Nanobody variants against a lipocalin-like domain-containing protein from Gemmatimonadota

Target sequence (possibly a single domain of the protein): MRRLAMFALVSTLAACSMDSTGPNGSVAGTYTLQRINGQTLPYTFSSGLRLTSDELTLMSDGTYQDVSRYSDGTSFVDDGDYSEYNGAITFYSSTGETIQGSVSGNVLTQVLNNYTQVFQRN

Starting nanobody, numbered sequentially rather than by an antibody scheme: QVQLVESGGGSVQAGGSLRLSCAASGVISRILNMGWFRQAPGKQREFVAAITVRGGVTYYADSVKGRFTITRDNAKNTMYLQMDSLKPEDTAVYYCNATVYEVLGGVEDYWGQGTQVTVSS

Folding the sequences together gives this model.
Amino acid sequence: MRRLAMFALVSTLAACSMDSTGPNGSVAGTYTLQRINGQTLPYTFSSGLRLTSDELTLMSDGTYQDVSRYSDGTSFVDDGDYSEYNGAITFYSSTGETIQGSVSGNVLTQVLNNYTQVFQRN
Amino acid sequence: QVQLVESGGGSVQAGGSLRLSCAASGVISRILNMGWFRQAPGKQREFVAAITVRGGVTYYADSVKGRFTITRDNAKNTMYLQMDSLKPEDTAVYYCNATVYEVLGGVEDYWGQGTQVTVSS
Repeated sequence: MRRLAMFALVSTLAACSMDSTGPNGSVAGTYTLQRINGQTLPYTFSSGLRLTSDELTLMSDGTYQDVSRYSDGTSFVDDGDYSEYNGAITFYSSTGETIQGSVSGNVLTQVLNNYTQVFQRN
Repeated sequence: QVQLVESGGGSVQAGGSLRLSCAASGVISRILNMGWFRQAPGKQREFVAAITVRGGVTYYADSVKGRFTITRDNAKNTMYLQMDSLKPEDTAVYYCNATVYEVLGGVEDYWGQGTQVTVSS
């Protein structure tokens, strides 16, 4: 309530939108990676290794899991929490990293480093 | 978050051999593959060879197949490129590369500083 003092001290925002405690059922679901930098999967890195699949599951309780699979049989799992507000989505990885993205309808887009990733909800 | 240190470059006559090394440190548990690229003066950097960390699957550019062998010592987190039957056209700066898993299916490439290989005729 007295956040207010913030006007003077502040341009910094209340954290009310940062660590959302409420899940957003409208974005929950399983998203399948369709494109990286405009190219469909499998995505070939300069070394010849290929990302063959990636499934991102957003649970209604505000948690996520992402599973990446590569041409050599390697897979990685990343998990954590997410928050969504007006199509802006933030992932808080259990490793401590934060990733920004957007969701519009059934399409989730994020940019990480030099890669633009486009996911489609199943 | 991954550091790459190359060594083993030098000068050799055509037909000779060299062995390059690249030691990786940092968040190495997330390395998907390591590899070598090279750049000759006035040319674009080109792929030479790569090896996947888990499966040990190797890839080679056509120009080096049968002459170069990439290997990796998991215990030392070090990749090697054995270069045999060297030709003057192999002269270049050789760069170590690692492709590292980040989060949400993303990757990042890390590069060493490069090591000069010179093959005289």

All structures and changes in binding described here are computed predictions, not experimental observations.

Trial 1. The edit Arg54Val, in CDR2, makes the modelled interaction weaker. Arg54 lies against the target's Thr74, whereas the valine variant cannot be placed reliably on the target. A short, branched side chain may lack the reach of arginine, but there are no dependable new contacts to confirm this. The starting design remains the parent sequence.

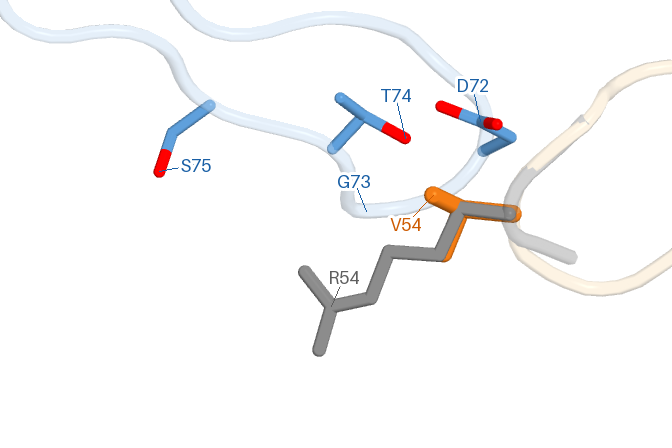
Arg54Val, laid onto the parent's pose near target residues Asp72, Gly73, Thr74 and Ser75, with the old side chain in gray, the new one in orange and the target's residues in blue. In every panel, a dashed line is a polar contact in that particular model; the description keeps to bonds found in a majority of the models.

Trial 2. With Glu108Tyr in CDR3, predicted affinity is essentially unchanged. The glutamate only grazes the target's Asn113, while the tyrosine rests on both Leu112 and Asn113. Other contacts shift in both directions: binder Tyr101 gains a hydrogen bond to target Asp66, but binder Leu104 loses contact with target Tyr64 and Asp66. The gains and losses may cancel, and the edit is not kept.

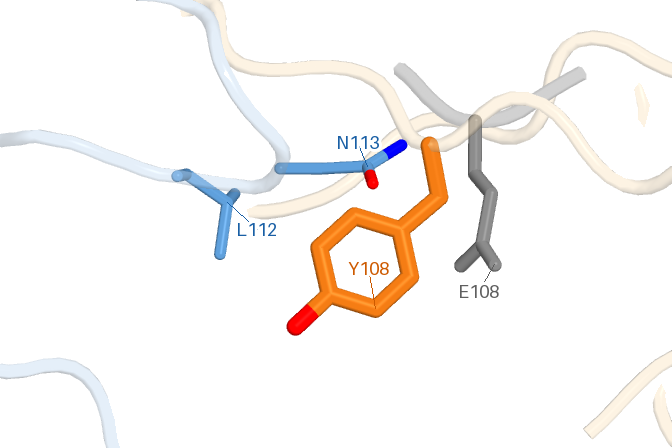
Glu108Tyr beside the target's Leu112 and Asn113.

Trial 3. The edit is Asn33Val, in CDR1, and predicted affinity increases greatly. Asparagine hydrogen-bonds to the target's Ser47 and touches Leu49; valine gives up the bond and sits against both residues. A small nonpolar side chain probably suits the neighborhood of a leucine better than an amide, which is costly to remove from water. Elsewhere, binder Arg30 gains contacts with target Phe76 and Thr95, although binder Leu32 loses some of its packing. This variant becomes the parent sequence.

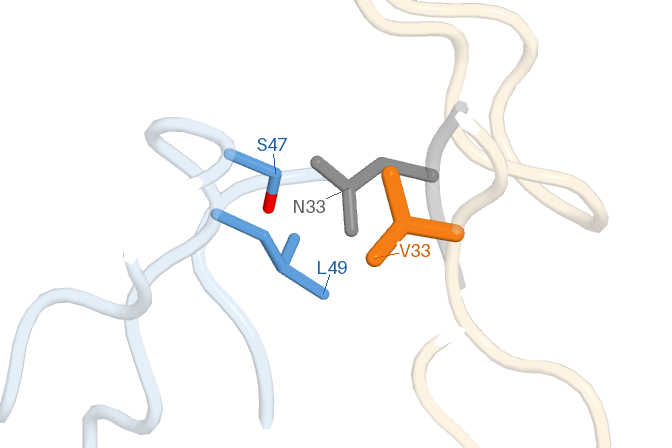
Asn33Val with target residues Ser47 and Leu49.

Trial 4. Combining Arg30Ser in CDR1 with Tyr101Arg in CDR3 gives what is expected to be a much weaker binder. Arg30 lies on the target's Phe76 and hydrogen-bonds to Thr95, while serine makes no lasting contact. Tyr101 hydrogen-bonds to target Asp66 and touches Phe76 and Asp78. Its replacement keeps Phe76, forms a salt bridge with Asp66 and hydrogen-bonds to Ser68 and Tyr70. These new polar contacts apparently fail to offset the losses, though the edits cannot be judged separately. Neither is kept.

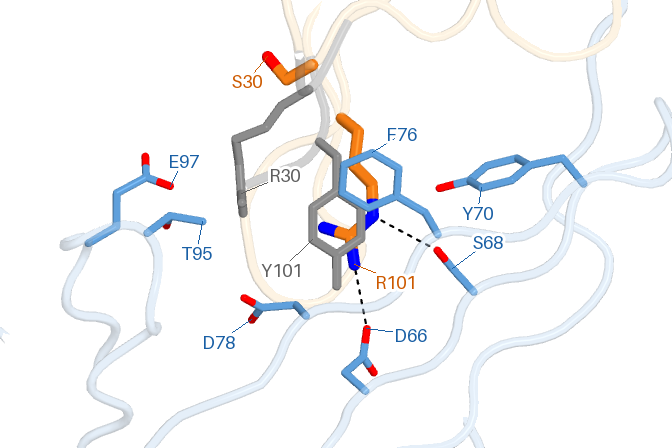
Arg30Ser and Tyr101Arg among target residues including Asp66, Ser68, Tyr70, Phe76 and Thr95.

Trial 5. Leu32Asp in CDR1 is paired with Gly105Leu in CDR3, and the modelled interaction gets far weaker. In the parent sequence, Leu32 touches target Tyr70, and the Gly105 backbone hydrogen-bonds to target Asp54 and Asp66. The variant has no trustworthy binding geometry. A charge beside an aromatic ring could be responsible, as could added bulk where the backbone runs close to the target. Both edits are dropped.

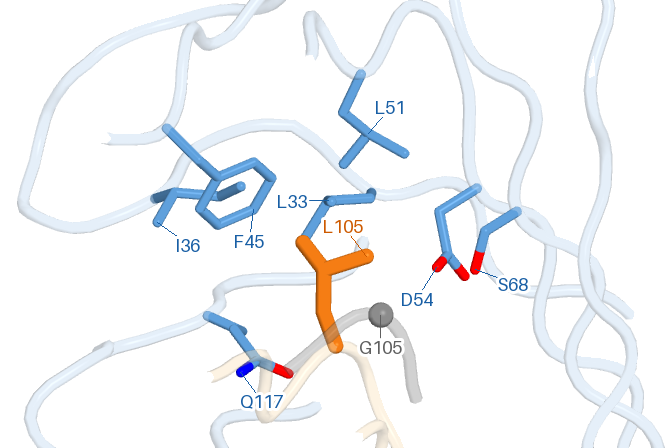
Gly105Leu with nearby target residues, including Leu33, Leu51, Asp54 and Gln117.

Trial 6. With Arg30Tyr in CDR1 and Tyr101Trp in CDR3, predicted affinity decreases sharply. Tyr30 only skims the target's Phe76 and Thr95, without arginine's hydrogen bond. Trp101 spreads over target Tyr70, Phe76 and Asp78, and hydrogen-bonds to Ser68 instead of Asp66. Extra aromatic surface seems a poor substitute for the original polar contacts, but the share of each edit is unknown. The parent sequence stands.

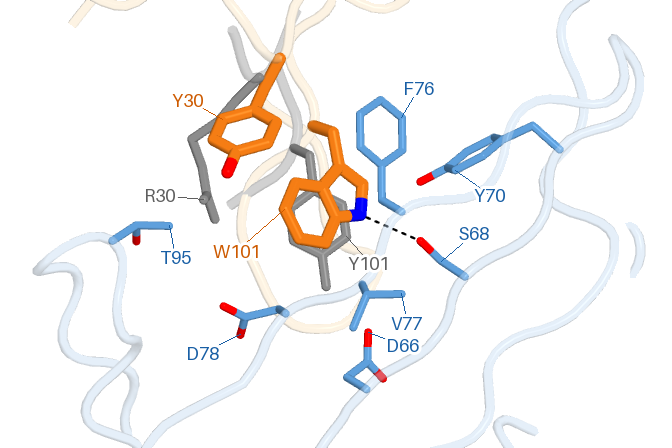
Arg30Tyr and Tyr101Trp near the target's Asp66, Ser68, Tyr70, Phe76, Asp78 and Thr95.

Trial 7. Glu102Ile, in CDR3, makes the modelled interaction stronger. The glutamate touches target Leu112 but also brings its negative charge close to target Glu97. Isoleucine keeps the Leu112 contact and settles against Glu97. Relief of charge repulsion is the likely benefit, and it appears to outweigh a lost backbone hydrogen bond from binder Val107 to target Asn113. The edit joins Asn33Val in the parent sequence.

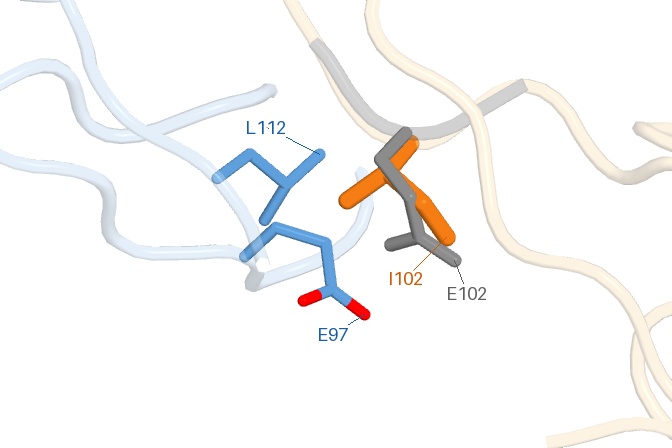
Glu102Ile with the target's Glu97 and Leu112.

Trial 8. The variant carrying Leu32Phe in CDR1 and Tyr101Asn in CDR3 is expected to be a far weaker binder. Leu32 normally meets target Tyr70, and Tyr101 reaches target Asp66, Phe76 and Asp78. The variant's placement is too uncertain to show what replaces these contacts. Asparagine may be too short to do the tyrosine's job, or phenylalanine may fit poorly. Neither edit is carried forward.

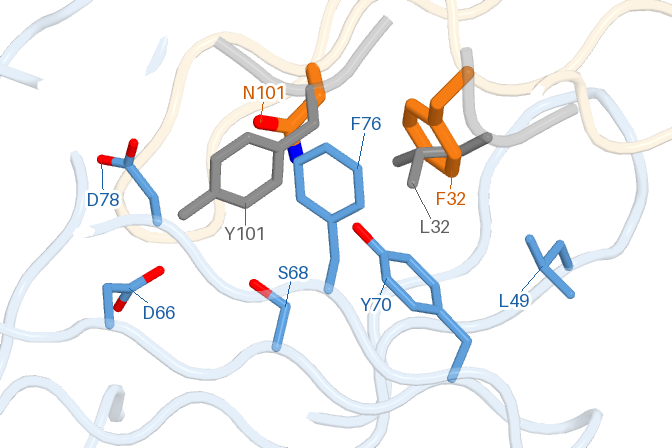
Leu32Phe and Tyr101Asn with target residues including Leu49, Asp66, Tyr70 and Phe76.

Trial 9. Ser29Gly, in CDR1, leaves the modelled interaction about as strong as before. Serine and glycine each make only marginal contact with the target's Phe76, which suggests that this side chain contributes little to the interface. The parent sequence keeps Ser29.

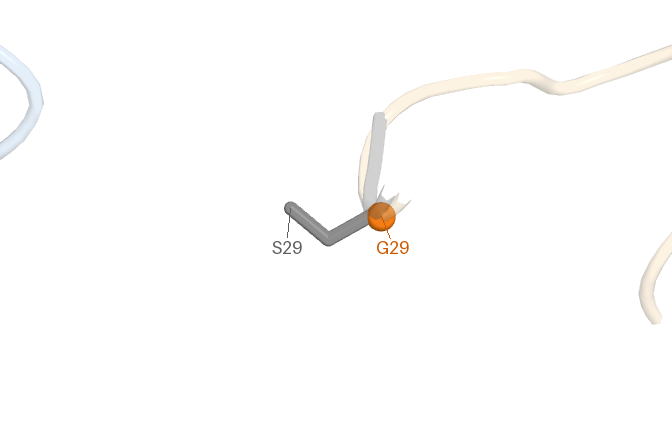
Ser29Gly, with no target residue near enough to be drawn.

Trial 10. Val103Ala and Gly106Phe are made together in CDR3, and predicted affinity increases. Gly106 only brushes the target's Leu112 and Gln117, whereas phenylalanine lies across Ile99, Gln110, Val111, Leu112, Tyr115 and Gln117 on the target's strands. Ala103 keeps valine's contact with target Ile99 and adds Glu97. The backbones of binder Ile102 and Leu104 also gain hydrogen bonds to target Thr95 and Asp78, respectively. Covering a largely nonpolar patch with a ring is a plausible explanation, but the smaller residue at 103 may also help the loop settle. Both edits enter the parent sequence.

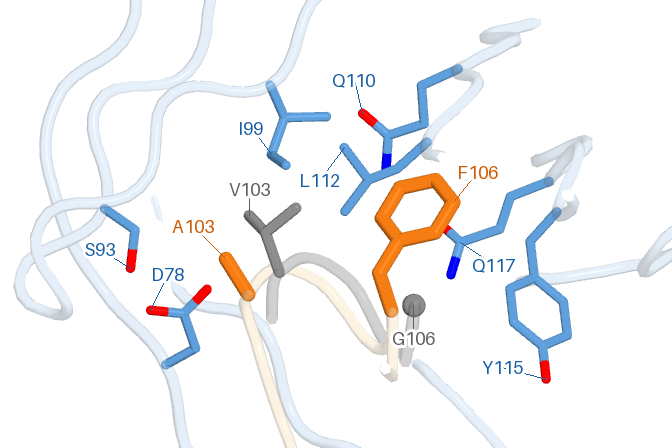
Val103Ala and Gly106Phe among target residues including Ile99, Gln110, Leu112, Tyr115 and Gln117.

Trial 11. With Val33Ile in CDR1, predicted affinity decreases. Isoleucine touches the same target residues as valine, Ser47 and Leu49, so the local contacts do not explain the result. Farther away, binder Ile102 loses target Leu112 and binder Ala103 loses target Ile99, perhaps because the extra carbon shifts how the nanobody sits. Val33 stays.

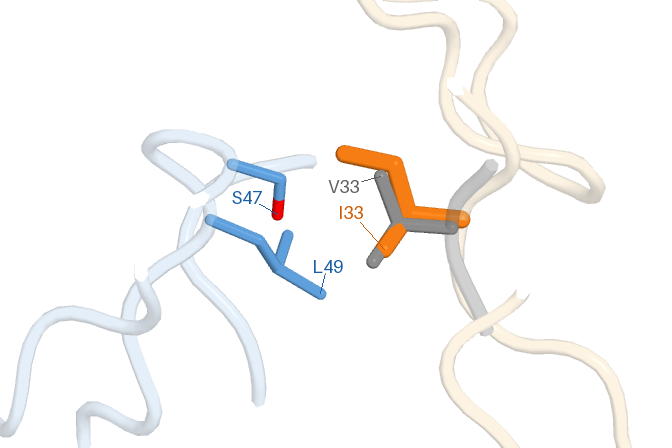
Val33Ile beside the target's Ser47 and Leu49.

Trial 12. The edit is Leu104Tyr, in CDR3, and the modelled interaction gets much weaker. Leucine nestles among the target's Leu56, Tyr64, Phe91 and Ile99, with backbone hydrogen bonds to Asp78 and Gln117. Tyrosine retains those nonpolar neighbors, touches Asp66 and hydrogen-bonds to Tyr64, but the backbone bond to Asp78 disappears. Binder Arg30 and Arg54 lose contacts as well. This hydrophobic pocket probably accepts a longer, hydroxyl-bearing ring only at a cost to the overall fit. Leu104 is retained.

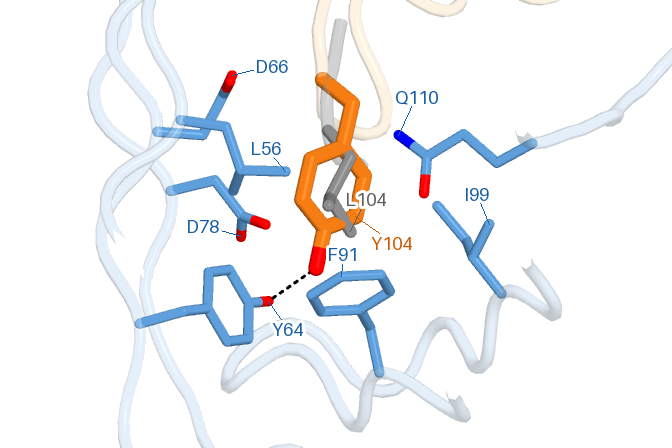
Leu104Tyr with target residues including Leu56, Tyr64, Asp66, Asp78, Phe91 and Ile99.

Trial 13. Arg54Asn in CDR2 and Gly105Val in CDR3 together bring a large decrease in predicted affinity. Asn54 still touches target Thr74, but lacks arginine's contact with Phe76 and its hydrogen bond to the Ser75 backbone. Val105 meets target Leu51 and Asp54, while glycine's backbone bond to Asp66 is gone. Each edit removes a hydrogen bond, so either or both could account for the decrease. The parent sequence is unchanged.

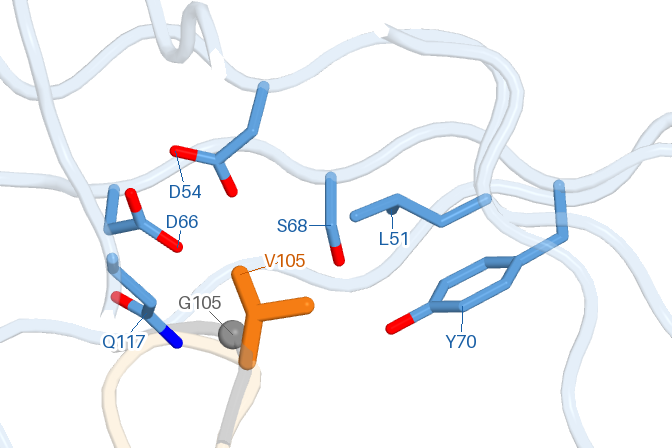
Gly105Val near the target's Leu51, Asp54, Asp66, Ser68, Tyr70 and Gln117.

Trial 14. Leu32Asp in CDR1, now with Gly105Arg in CDR3, is expected to give a much weaker binder. The parent sequence has Leu32 against target Tyr70 and the Gly105 backbone bonded to target Asp66; no reliable complex emerges for the variant. The result resembles trial 5, but both trials share Leu32Asp and both replace the glycine, so the two positions remain entangled. Neither edit is kept.

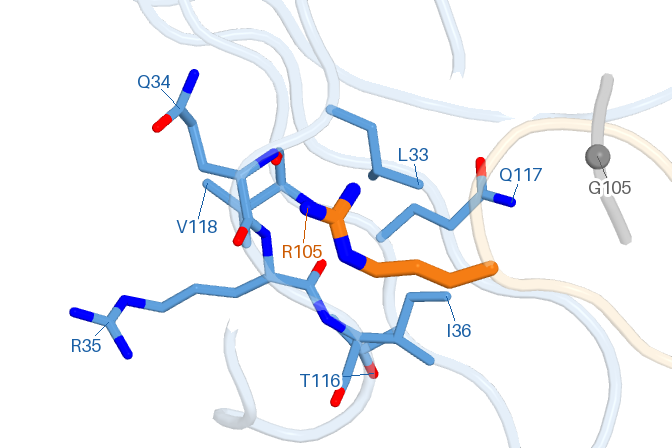
Gly105Arg, laid onto the parent's pose, with target residues including Leu33, Arg35, Ile36 and Gln117.

Trial 15. With Tyr59Gln in CDR2 and Gly105Gln in CDR3, the modelled interaction gets far weaker. Tyr59 covers the target's Gly48 and Leu49 and hydrogen-bonds to Ser71, while Gln59 scarcely reaches Ser47 and Gly48. Gln105 trades the backbone bond to target Asp66 for contacts with target Leu33, Leu51 and Asp54 and hydrogen bonds to Asp54 and Gln117. These additions seemingly cannot repay the loss of the ring, the glycine or both. The pair is discarded.

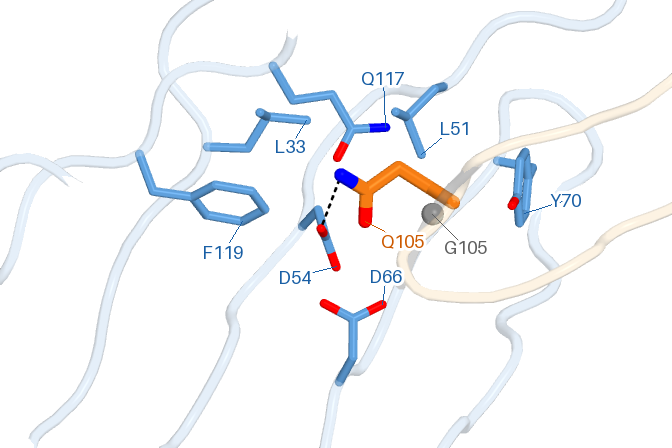
Gly105Gln among target residues including Leu33, Leu51, Asp54, Asp66 and Gln117.

Trial 16. The edits are Ala50Asp in CDR2 and Ile102Val in CDR3, and predicted affinity decreases steeply. Asp50 touches target Ser47 as alanine does, but the binder's framework residues Phe37 and Phe47 lose their contacts with target Ser46 and Ser47. Val102 keeps target Glu97 while losing Leu112 and the backbone bond to Thr95. A carboxylate may disturb the snug fit against the serine loop, and valine may be too short, but the trial isolates neither effect. The parent sequence stands.

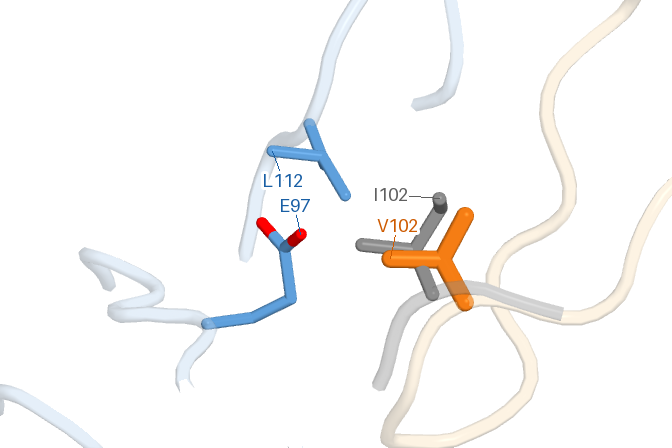
Ile102Val beside the target's Glu97 and Leu112.

Trial 17. Thr52Lys, in CDR2, is expected to make a far weaker binder. Threonine fits against the target's Leu49 and Asp72 and hydrogen-bonds to the latter. Lysine merely touches Asp72, forming no salt bridge despite the opposite charge, and binder Phe37 and Phe47 again lose their hold on the serine loop. The long side chain probably fits badly in a space suited to a short hydrogen-bond donor. Thr52 stays.

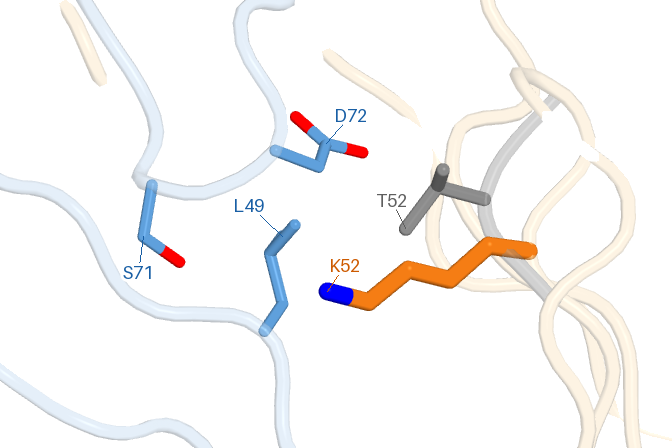
Thr52Lys with target residues Leu49, Ser71 and Asp72.

Trial 18. With Gly105Tyr alone in CDR3, the modelled interaction gets much weaker. Tyrosine leans on target Gln117, but the backbone hydrogen bond to Asp66 is lost, as is the contact between binder Ile102 and target Leu112. Here a replacement of Gly105 is sufficient by itself for a large loss. The paired leucine, valine, arginine and glutamine variants are consistent with the inference that the loop needs glycine's small size or backbone freedom. The edit is not kept.

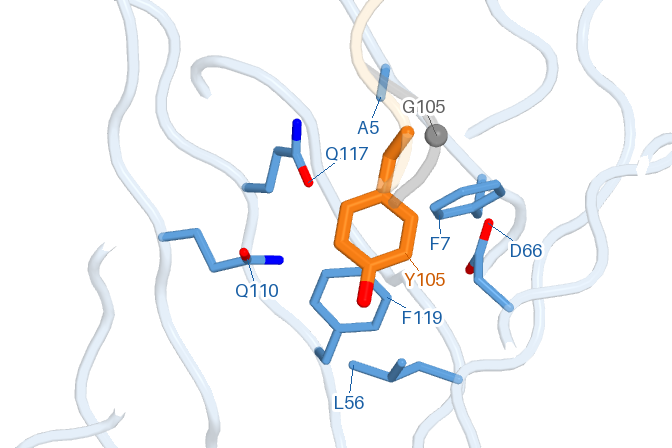
Gly105Tyr near target residues including Leu56, Asp66, Gln110, Gln117 and Phe119.

The best design overall is the variant from trial 10, which carries Asn33Val, Glu102Ile, Val103Ala and Gly106Phe and is expected to be a much stronger binder than the starting nanobody.

Final sequence: QVQLVESGGGSVQAGGSLRLSCAASGVISRILVMGWFRQAPGKQREFVAAITVRGGVTYYADSVKGRFTITRDNAKNTMYLQMDSLKPEDTAVYYCNATVYIALGFVEDYWGQGTQVTVSS

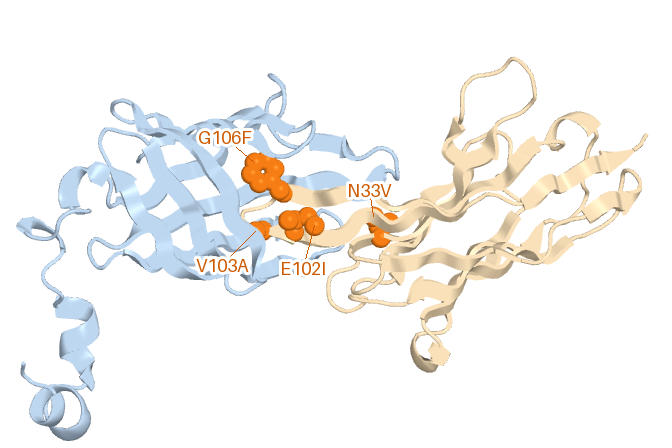
The whole final complex, with the target in pale blue, the binder in pale orange and the side chains that differ from the start as orange spheres.

Against this target, the predictions favor a largely nonpolar CDR3 fitted closely to the strands. They prefer leucine to tyrosine at 104, in the pocket formed by target Leu56, Tyr64, Phe91 and Ile99, and glycine at 105, where the backbone bonds to target Asp66. Position 102 does better with isoleucine than with an acid beside target Glu97. Ala103 and Phe106 are favored as a pair, with the ring covering the patch around target Leu112 and Tyr115.

Around the target's Ser47, Leu49 and Asp72, the predictions favor compact binder side chains: valine at 33, over both asparagine and isoleucine, and threonine at 52, with framework Phe37 and Phe47 resting on the serine loop. Arginine is preferred at 54, where it reaches target Thr74 through Phe76. The binder's Arg30, Leu32, Ala50, Tyr59 and Tyr101 also appear worth keeping, although they are tested only in paired edits, while the edits at 29 and 108 make little difference. The predictions argue against extra bulk at 33, 52, 104 and 105, and against trading the backbone hydrogen bonds of 104 and 105 for additional side-chain contacts.